The target was the bacterial tail terminator protein.

Target sequence: MTDLHDREAPDSEDFVVHWLAPLLRSATERETDDVLPFAVVQQISGDDDVDTGTAEDAIQVDWFDRARDGMEAAQRSKLTAREGHRRMLLLAHDLPAIEVSDGTTVGADYLTTTMKPTRMPYADEKIVRYVSRYRLGTSFVAAP

Starting minibinder sequence: MSEESKKELEKLLKENPDLLELFEKVLKILKEGTEEEKEKYKEFPPPEKLVYRAIVEYEKTGNEKLLITKIKWAVNLQKELKKKEEQ

This is the structural model for those sequences.
């Protein structure tokens, strides 16, 4: 079947959240009292190509941690971000297909890193934020 | 495959000889490989894995535009990997 008219761009945020779940808690939003470490996944831009049935999405992941395990917040958060980035590089290597929350199966066609984990300002001095960014290529999925 | 799509694919591959080499390798595995050899695609580097999956998908769907788009993505991915290795 090659009917692109009943297909739509996948939910790339939910896809990445599912990918990260074995490593750490993650979501598309963070509540103040969510347990750390935590990752926030956001699509910050993207392009759909309806003629080919493909999407290229810019994905940002914020990595949050605090002082723990005998380390200060900056050191601990850097390790958390490096571990998270390594898992994202594994996504780029494996190109997995994952069933996401809406019941569709999303497959990664490629993932590239556009910004390696970089420390960013954060309002709560007890928490250190690192940010990384990626470009994710996917194919449209069946619309329900 | 339409003649227009064939010409576009041929031009893309001729302009990118490293990917042409990967494309031919994948075609050989798909045409002549044992099931064991075909299963090894899971260990391929990302550009090669994308090419493999794109060709298999094309064989099932006939979607020429999607094939060409994914080959273009593989070209870009391979160029990014080579750029990093050279720097």
């Amino acid at each position: 079947m090659t009917d692109l008219h009943d297909r739509e761009a996948p939910d790339s945020e939910d896809f990445v959240v599912h990918w990260l779940a074995p490593l750490l808690r993650s979501a598309t939003e963070r509540e103040t009292d969510d347990v750390l470490p935590f990752a926030v996944v956001q699509q910050i831009s993207g392009d759909d190509d309806v003629d080919t049935g493909t999407a290229e999405d810019a994905i940002q992941v914020d990595w949050f941690d605090r002082a723990r395990d005998g380390m200060e917040a900056a050191q601990r958060s850097k390790l958390t971000a490096r571990e998270g980035h390594r898992r994202m590089l594994l996504l780029a290597h494996d190109l997995p297909a994952i069933e996401v929350s809406d019941g569709t199966t999303v497959g990664a066609d490629y993932l590239t890193t556009t910004m390696k984990p970089t420390r960013m300002p954060y309002a709560d001095e007890k928490i250190v934020r690192y940010v990384s960014r990626y470009r994710l290529g996917t194919s449209f999925v069946a619309a329900p | 495959m339409s003649e227009e799509s064939k010409k576009e694919l041929e031009k893309l591959l001729k302009e990118n000889p490293d990917l042409l080499e990967l494309f031919e390798k994948v075609l050989k595995i798909l045409k002549e490989g044992t099931e064991e050899e075909k299963e090894k695609y899971k260990e391929f580097p990302p550009p090669e894995k994308l090419v493999y999956r794109a060709i298999v998908e094309y064989e099932k769907t006939g979607n020429e535009k999607l094939l060409i788009t994914k080959i273009k993505w593989a070209v870009n991915l391979q160029k990014e990997l080579k750029k990093k290795e050279e720097q």

Every structure and every statement about binding here came from computation, and none from measurement.

Trial 1 paired K49R with K70H, a change predicted to weaken affinity greatly relative to the parent (the best design so far, here the starting one). In the parent, binder Lys49 in helix 4 hydrogen-bonded to the backbone of target His93 and lay against target Leu95. Binder Lys70 in helix 5 formed a salt bridge with target Asp109 and a hydrogen bond with target Ser139. The variant could not be placed reliably on the target. Arginine keeps a positive charge, whereas histidine is shorter and mostly neutral, so K70H was the likelier cause. Neither mutation was kept.

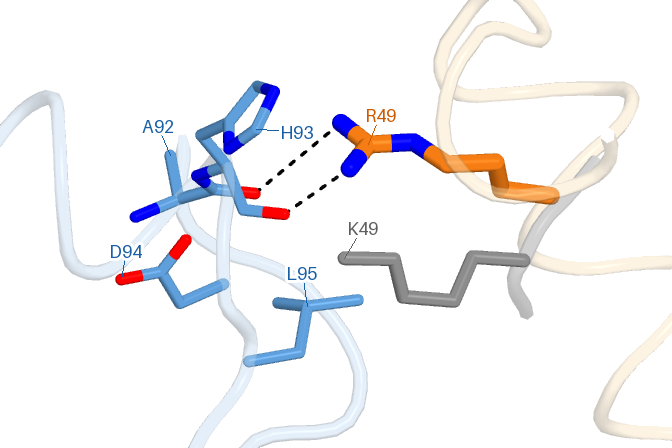
K49R near target His93, Asp94 and Leu95, with the old side chain in gray, the new one in orange and target residues in blue. These views use one predicted model apiece and draw its polar contacts as dashes; the text follows the consensus of the predictions, so the two can differ.

Trial 2 made L50F and K70L, and the variant was expected to bind far less tightly than the parent. Binder Leu50 in helix 4 and Lys70 had both rested against target Asp109. The variant had no dependable binding position and was dropped. Leucine cannot form lysine's salt bridge or hydrogen bond, and the larger phenylalanine may have crowded the same spot.

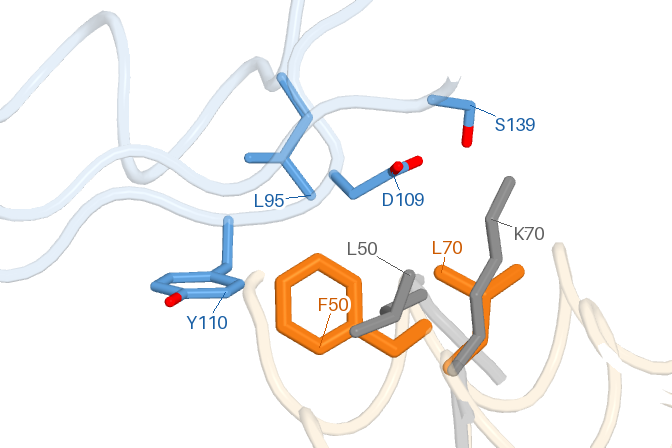
L50F and K70L, laid onto the parent's pose, near target Leu95, Asp109 and Ser139.

Trial 3 introduced P46W and L66Q, and predicted affinity increased greatly. Binder Pro46, in a loop, had only grazed target Ala92, His93 and Leu95. Trp46 lay against Leu95 and made a backbone-to-backbone hydrogen bond with His93, plausibly helped by the backbone NH that proline lacks. In helix 5, binder Leu66 had made little contact, but Gln66 rested on target Thr52 and hydrogen-bonded to the backbone of Thr52 and Gly53, as an amide side chain is suited to do.

Elsewhere, binder Pro45 settled against target His93, binder Glu57 gained a salt bridge with target Arg7, and binder Asn63 bonded to the backbone of target Thr52. The gain could not be divided between the mutations, and both passed into the new parent.

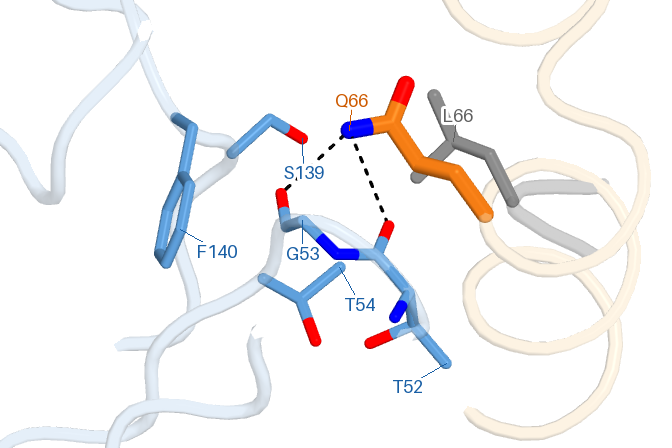
L66Q near target Thr52, Gly53 and Thr54.

Trial 4 tested K49L and E80D, and with these in place the modelled binder fell far short of the parent. Binder Leu49 still touched target Leu95, but could not make the hydrogen bond that Lys49 now formed with the backbone of target Asp94. Binder position 80, in helix 5, had no lasting contact as either acid. Although binder Gln66 gained contact with target Thr54, bonds were lost from binder Trp46, Arg53 and Glu57 to target His93, Ala108 and Arg7, respectively. Losing the lysine may have loosened this side of the interface, and the parent was retained.

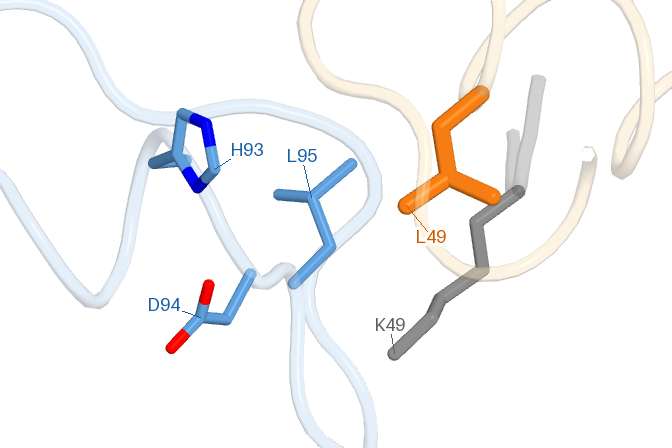
K49L near target His93, Asp94 and Leu95.

Trial 5 combined P45N and W73R, giving a predicted interaction far weaker than the parent's. Binder Pro45 had touched target His93, while Trp73 in helix 5 had spread across target Thr54, Glu56, Asp109, Tyr110 and Gly137. No trustworthy complex emerged, and the pair was discarded. Arginine might seem to suit the acidic residues there, but it probably could not replace the broad, flat indole ring.

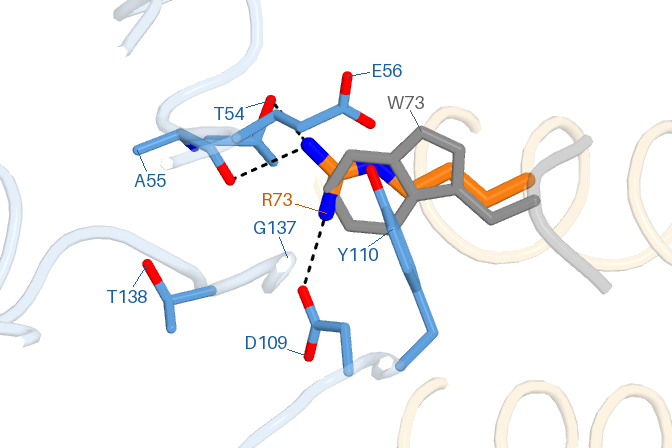
W73R near target Thr54, Glu56, Asp109, Tyr110 and Gly137.

Trial 6 made N63R and L77E, which were predicted to weaken affinity sharply. Binder Asn63, in the loop before helix 5, had bonded to the backbone of target Thr52, and binder Leu77 in that helix had leaned on target Tyr110 and Thr112. The variant's placement was uncertain, and it was set aside. A long arginine may not have reproduced the short-range bond, and a charged glutamate was probably a poor substitute for a hydrophobic contact.

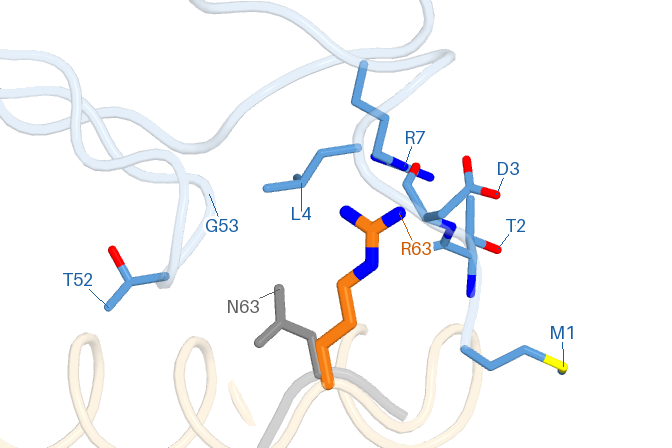
N63R, laid onto the parent's pose, near target Thr2, Arg7 and Thr52.

Trial 7 introduced Q66A and T69A, and the variant was expected to bind much less tightly than the parent. It had no reliable position on the target and was not kept. Alanine could not make the bonds from binder Gln66 to the backbone of target Thr52 and Gly53. Binder Thr69 in helix 5 had only brushed target Thr52 and Thr54, so the glutamine was probably the greater loss.

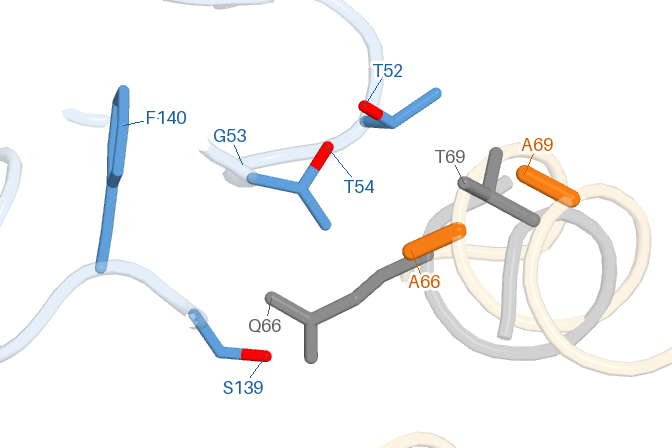
Q66A and T69A near target Thr52, Gly53 and Thr54.

Trial 8 tested E57R and G62N, and computed affinity decreased greatly. Binder Glu57 in helix 4 had paired with target Arg7, while binder Gly62, in a loop, had scarcely reached target Met1. The model found no convincing way to seat the variant, so the parent stayed. Reversing the charge at position 57 plausibly turned an attraction into a repulsion.

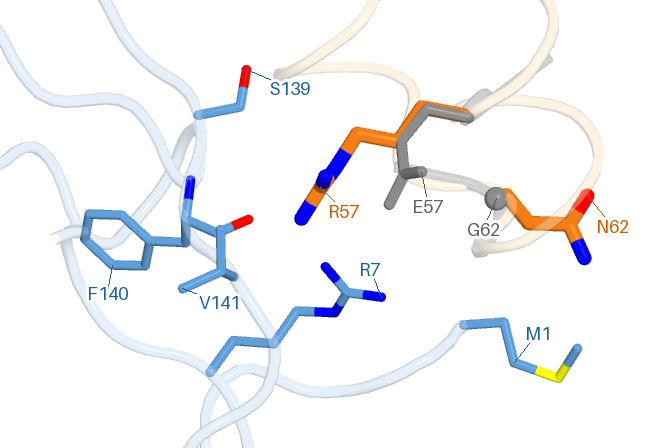
E57R and G62N, laid onto the parent's pose, near target Met1 and Arg7.

Trial 9 combined L50N and K70T, and the modelled binder badly underperformed the parent. Both old side chains had met target Asp109, and the variant, which had no dependable placement, was dropped. Asparagine gave up leucine's hydrophobic surface. Threonine can hydrogen-bond, but it lacks the charge and reach with which binder Lys70 had engaged target Asp109 and Ser139.

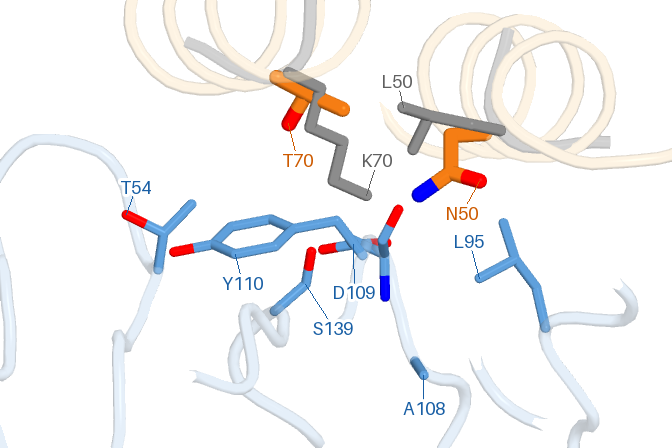
L50N and K70T, laid onto the parent's pose, near target Leu95, Asp109 and Ser139.

Trial 10 made D18E and L77I, and the predicted interaction was stronger than the parent's. Binder position 18, in helix 2, had no consistent target contact before or after. Binder Ile77 lay against target Tyr110 and Thr112, just as Leu77 had. Its different branching may have fitted that surface better, but the contacts did not explain the gain, and D18E could have helped indirectly. Both mutations were carried into the new parent.

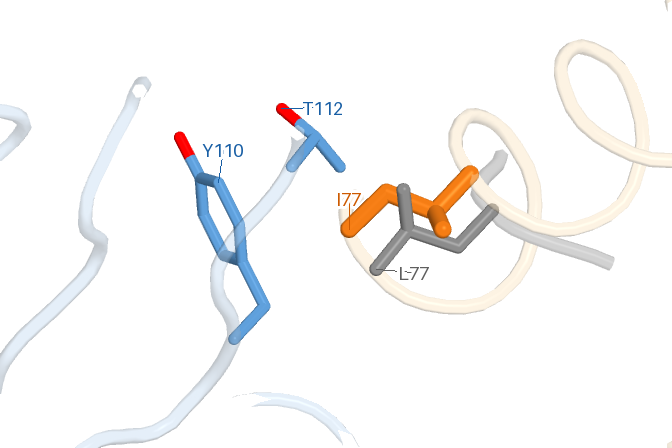
L77I near target Tyr110 and Thr112.

Trial 11 paired T69L with I77L, which was predicted to weaken affinity greatly. Binder Thr69 had rested on target Thr52 in this parent, and the variant could not be positioned with confidence. Leucine at binder position 77 had sat against target Tyr110 and Thr112 in earlier parents, so suspicion fell mainly on Leu69, which may have been too bulky. The pair was discarded.

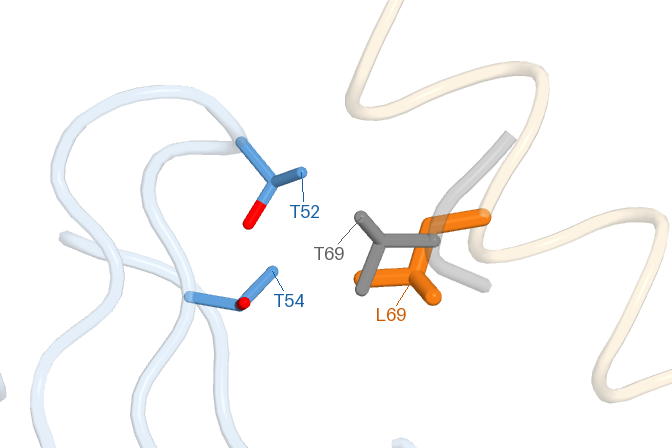
T69L near target Thr52 and Thr54.

Trial 12 introduced P45L and I77Q, and the variant was expected to bind far less tightly than the parent. Binder Leu45 touched target Asp94 as well as His93, but binder Gln77 kept only target Tyr110 and lost Thr112. Binder Trp46 also lost a hydrogen bond to the backbone of target Asp109. The polar glutamine probably covered its patch less well than isoleucine, and neither mutation was kept.

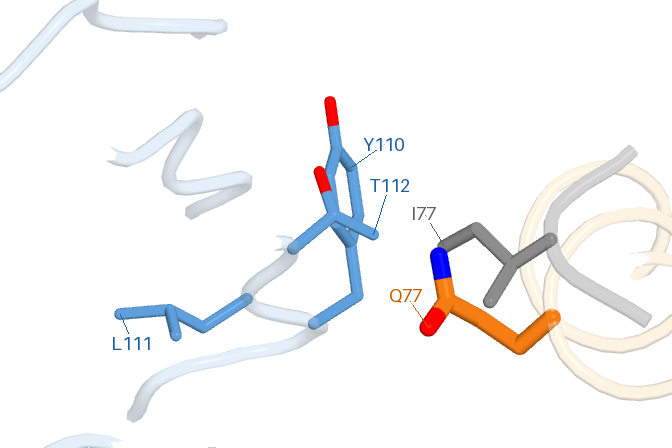
I77Q near target Tyr110, Leu111 and Thr112.

Trial 13 tested T69A and E80Q, and predicted affinity decreased, though less steeply. Binder Ala69 still touched target Thr52, but binder Asn63 lost its bond to that residue's backbone. Binder Glu80 had been in marginal contact with target Arg135, and Gln80 had no persistent partner. A less snug fit at Thr52 or the loss of a weak charge attraction could each have contributed. The parent was retained.

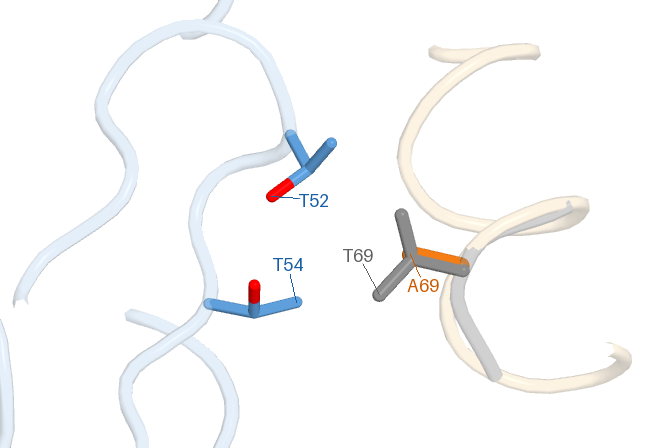
T69A near target Thr52 and Thr54.

Trial 14 combined P45Y and G62N, and the modelled binder roughly matched the parent, which it did not replace. Binder Tyr45 added target Asp94 to the His93 contact, while binder Asn62 lost glycine's faint touch on target Thr2. Binder Trp46 again lost its bond to target Asp109, suggesting that this bond was dispensable. The tolerance seen at positions 45 and 62 also pointed toward W73R, E57R and I77Q as the main problems in trials 5, 8 and 12.

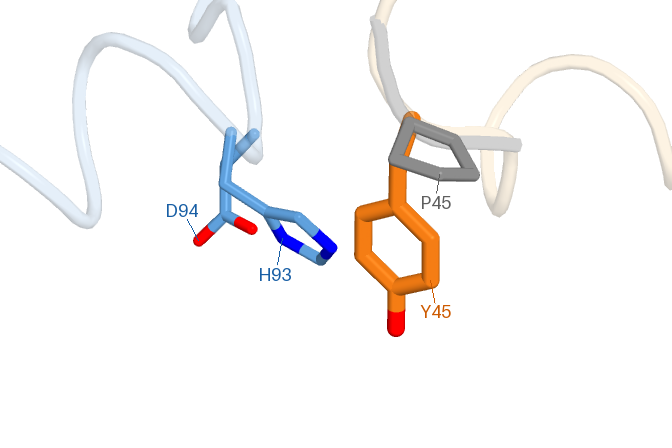
P45Y near target His93 and Asp94.

Trial 15 made T69Y and E80Y, giving a computed interaction much weaker than the parent's. Binder Thr69 had sat against target Thr52, and binder Glu80 at the edge of target Arg135. No reliable complex was obtained, and the variant was dropped. As with leucine, a large side chain at position 69 may have lacked room, though Tyr80 could have shared the blame.

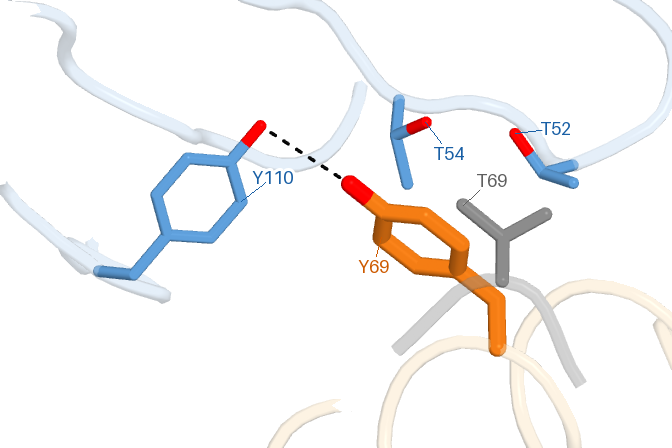
T69Y near target Thr52, Thr54 and Tyr110.

Trial 16 paired K70G with K84G, which was predicted to weaken affinity severely. The variant's placement was again uncertain, and it was not kept. Binder Lys84, late in helix 5, had no regular target partner, so the likelier cause was the loss of binder Lys70's bonds to target Asp109 and Ser139. The glycines may also have destabilized the helix.

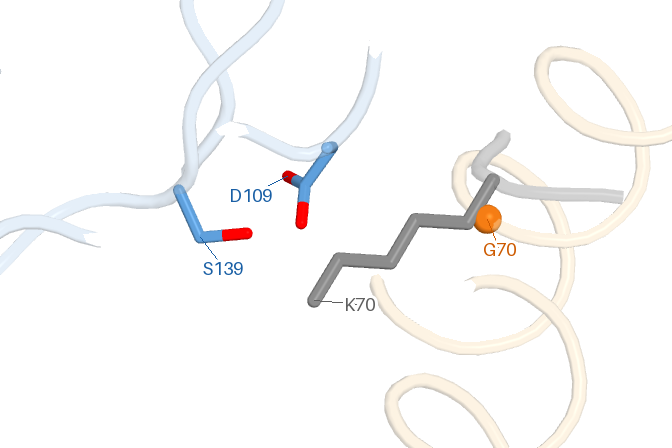
K70G, laid onto the parent's pose, near target Asp109 and Ser139.

Trial 17 introduced R53H and I77R, and the variant was expected to bind much less tightly than the parent. Binder Arg53 in helix 4 had lain along target Leu95 and bonded to its backbone, whereas the shorter His53 held no contact. Binder Arg77 only skimmed target Ala92, Leu111 and Thr112, giving up isoleucine's seat on Tyr110. Binder Lys49 gained a bond to the Leu95 backbone, and binder Trp46 lost its bond to target Asp109. Both mutations plausibly contributed, and both were discarded.

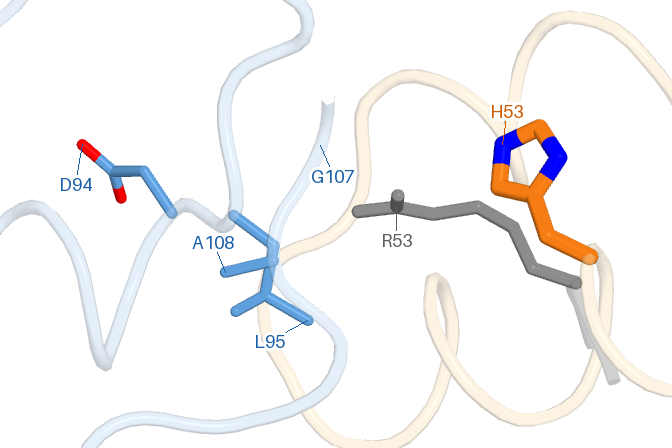
R53H near target Asp94, Leu95 and Ala108.

Trial 18 tested L50E and Q66M, and predicted affinity decreased greatly. The variant could not be seated reliably, so the parent stood. Glutamate at binder position 50 put a negative charge where it would probably repel target Asp109. Methionine is about as long as glutamine, but has no amide to bond with the backbone of target Thr52 and Gly53.

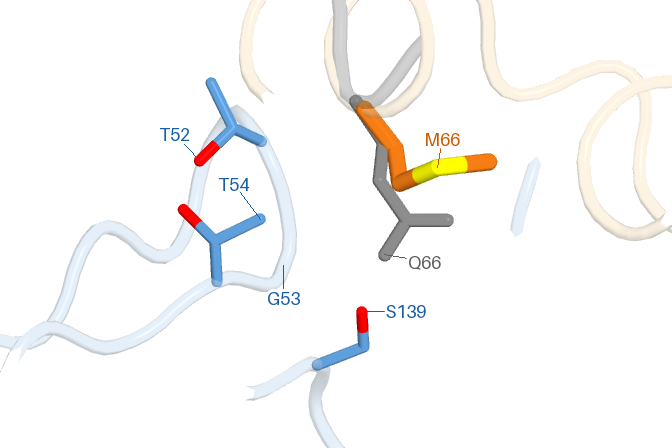
Q66M, laid onto the parent's pose, near target Thr52, Gly53 and Thr54.

The best design overall came from trial 10 and carried D18E, P46W, L66Q and L77I. It had a confidently modelled interface and was predicted to bind far better than the starting design.

Final sequence: MSEESKKELEKLLKENPELLELFEKVLKILKEGTEEEKEKYKEFPWPEKLVYRAIVEYEKTGNEKQLITKIKWAVNIQKELKKKEEQ

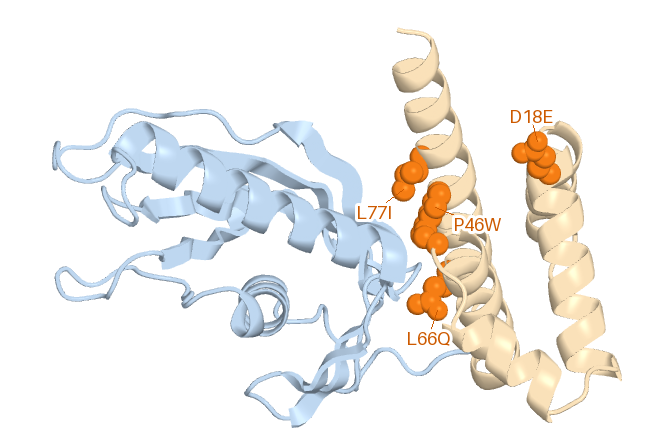
The final complex, with the target in pale blue, the binder in pale orange and side chains that differ from the start as orange spheres.

Because every trial changed a pair of residues, preferences at single positions remained inferences. Along the target's strands, the predictions favored a broad aromatic at binder position 73, where tryptophan covered target Thr54, Glu56, Asp109, Tyr110 and Gly137. They also favored Lys70 for target Asp109 and Ser139, Leu50 beside Asp109, and a branched hydrophobic residue at 77, preferably isoleucine, against target Tyr110 and Thr112.

Exposed target backbone appeared to reward hydrogen-bond donors. Binder Trp46, Lys49 and Arg53 served the stretch from target His93 to Leu95, and the amides of binder Asn63 and Gln66 served target Thr52 and Gly53, with a compact Thr69 alongside. Near the target's N-terminus, binder Glu57 paired with Arg7 and binder Thr61 bonded to Thr2. Binder positions 45 and 62 seemed tolerant of change.

The predictions argued against replacing binder Lys70 or Trp73, removing the donors at 49, 53 or 66, adding bulk at 69, or putting polar or charged residues at 77. They also disfavored like charges facing target Arg7 or Asp109.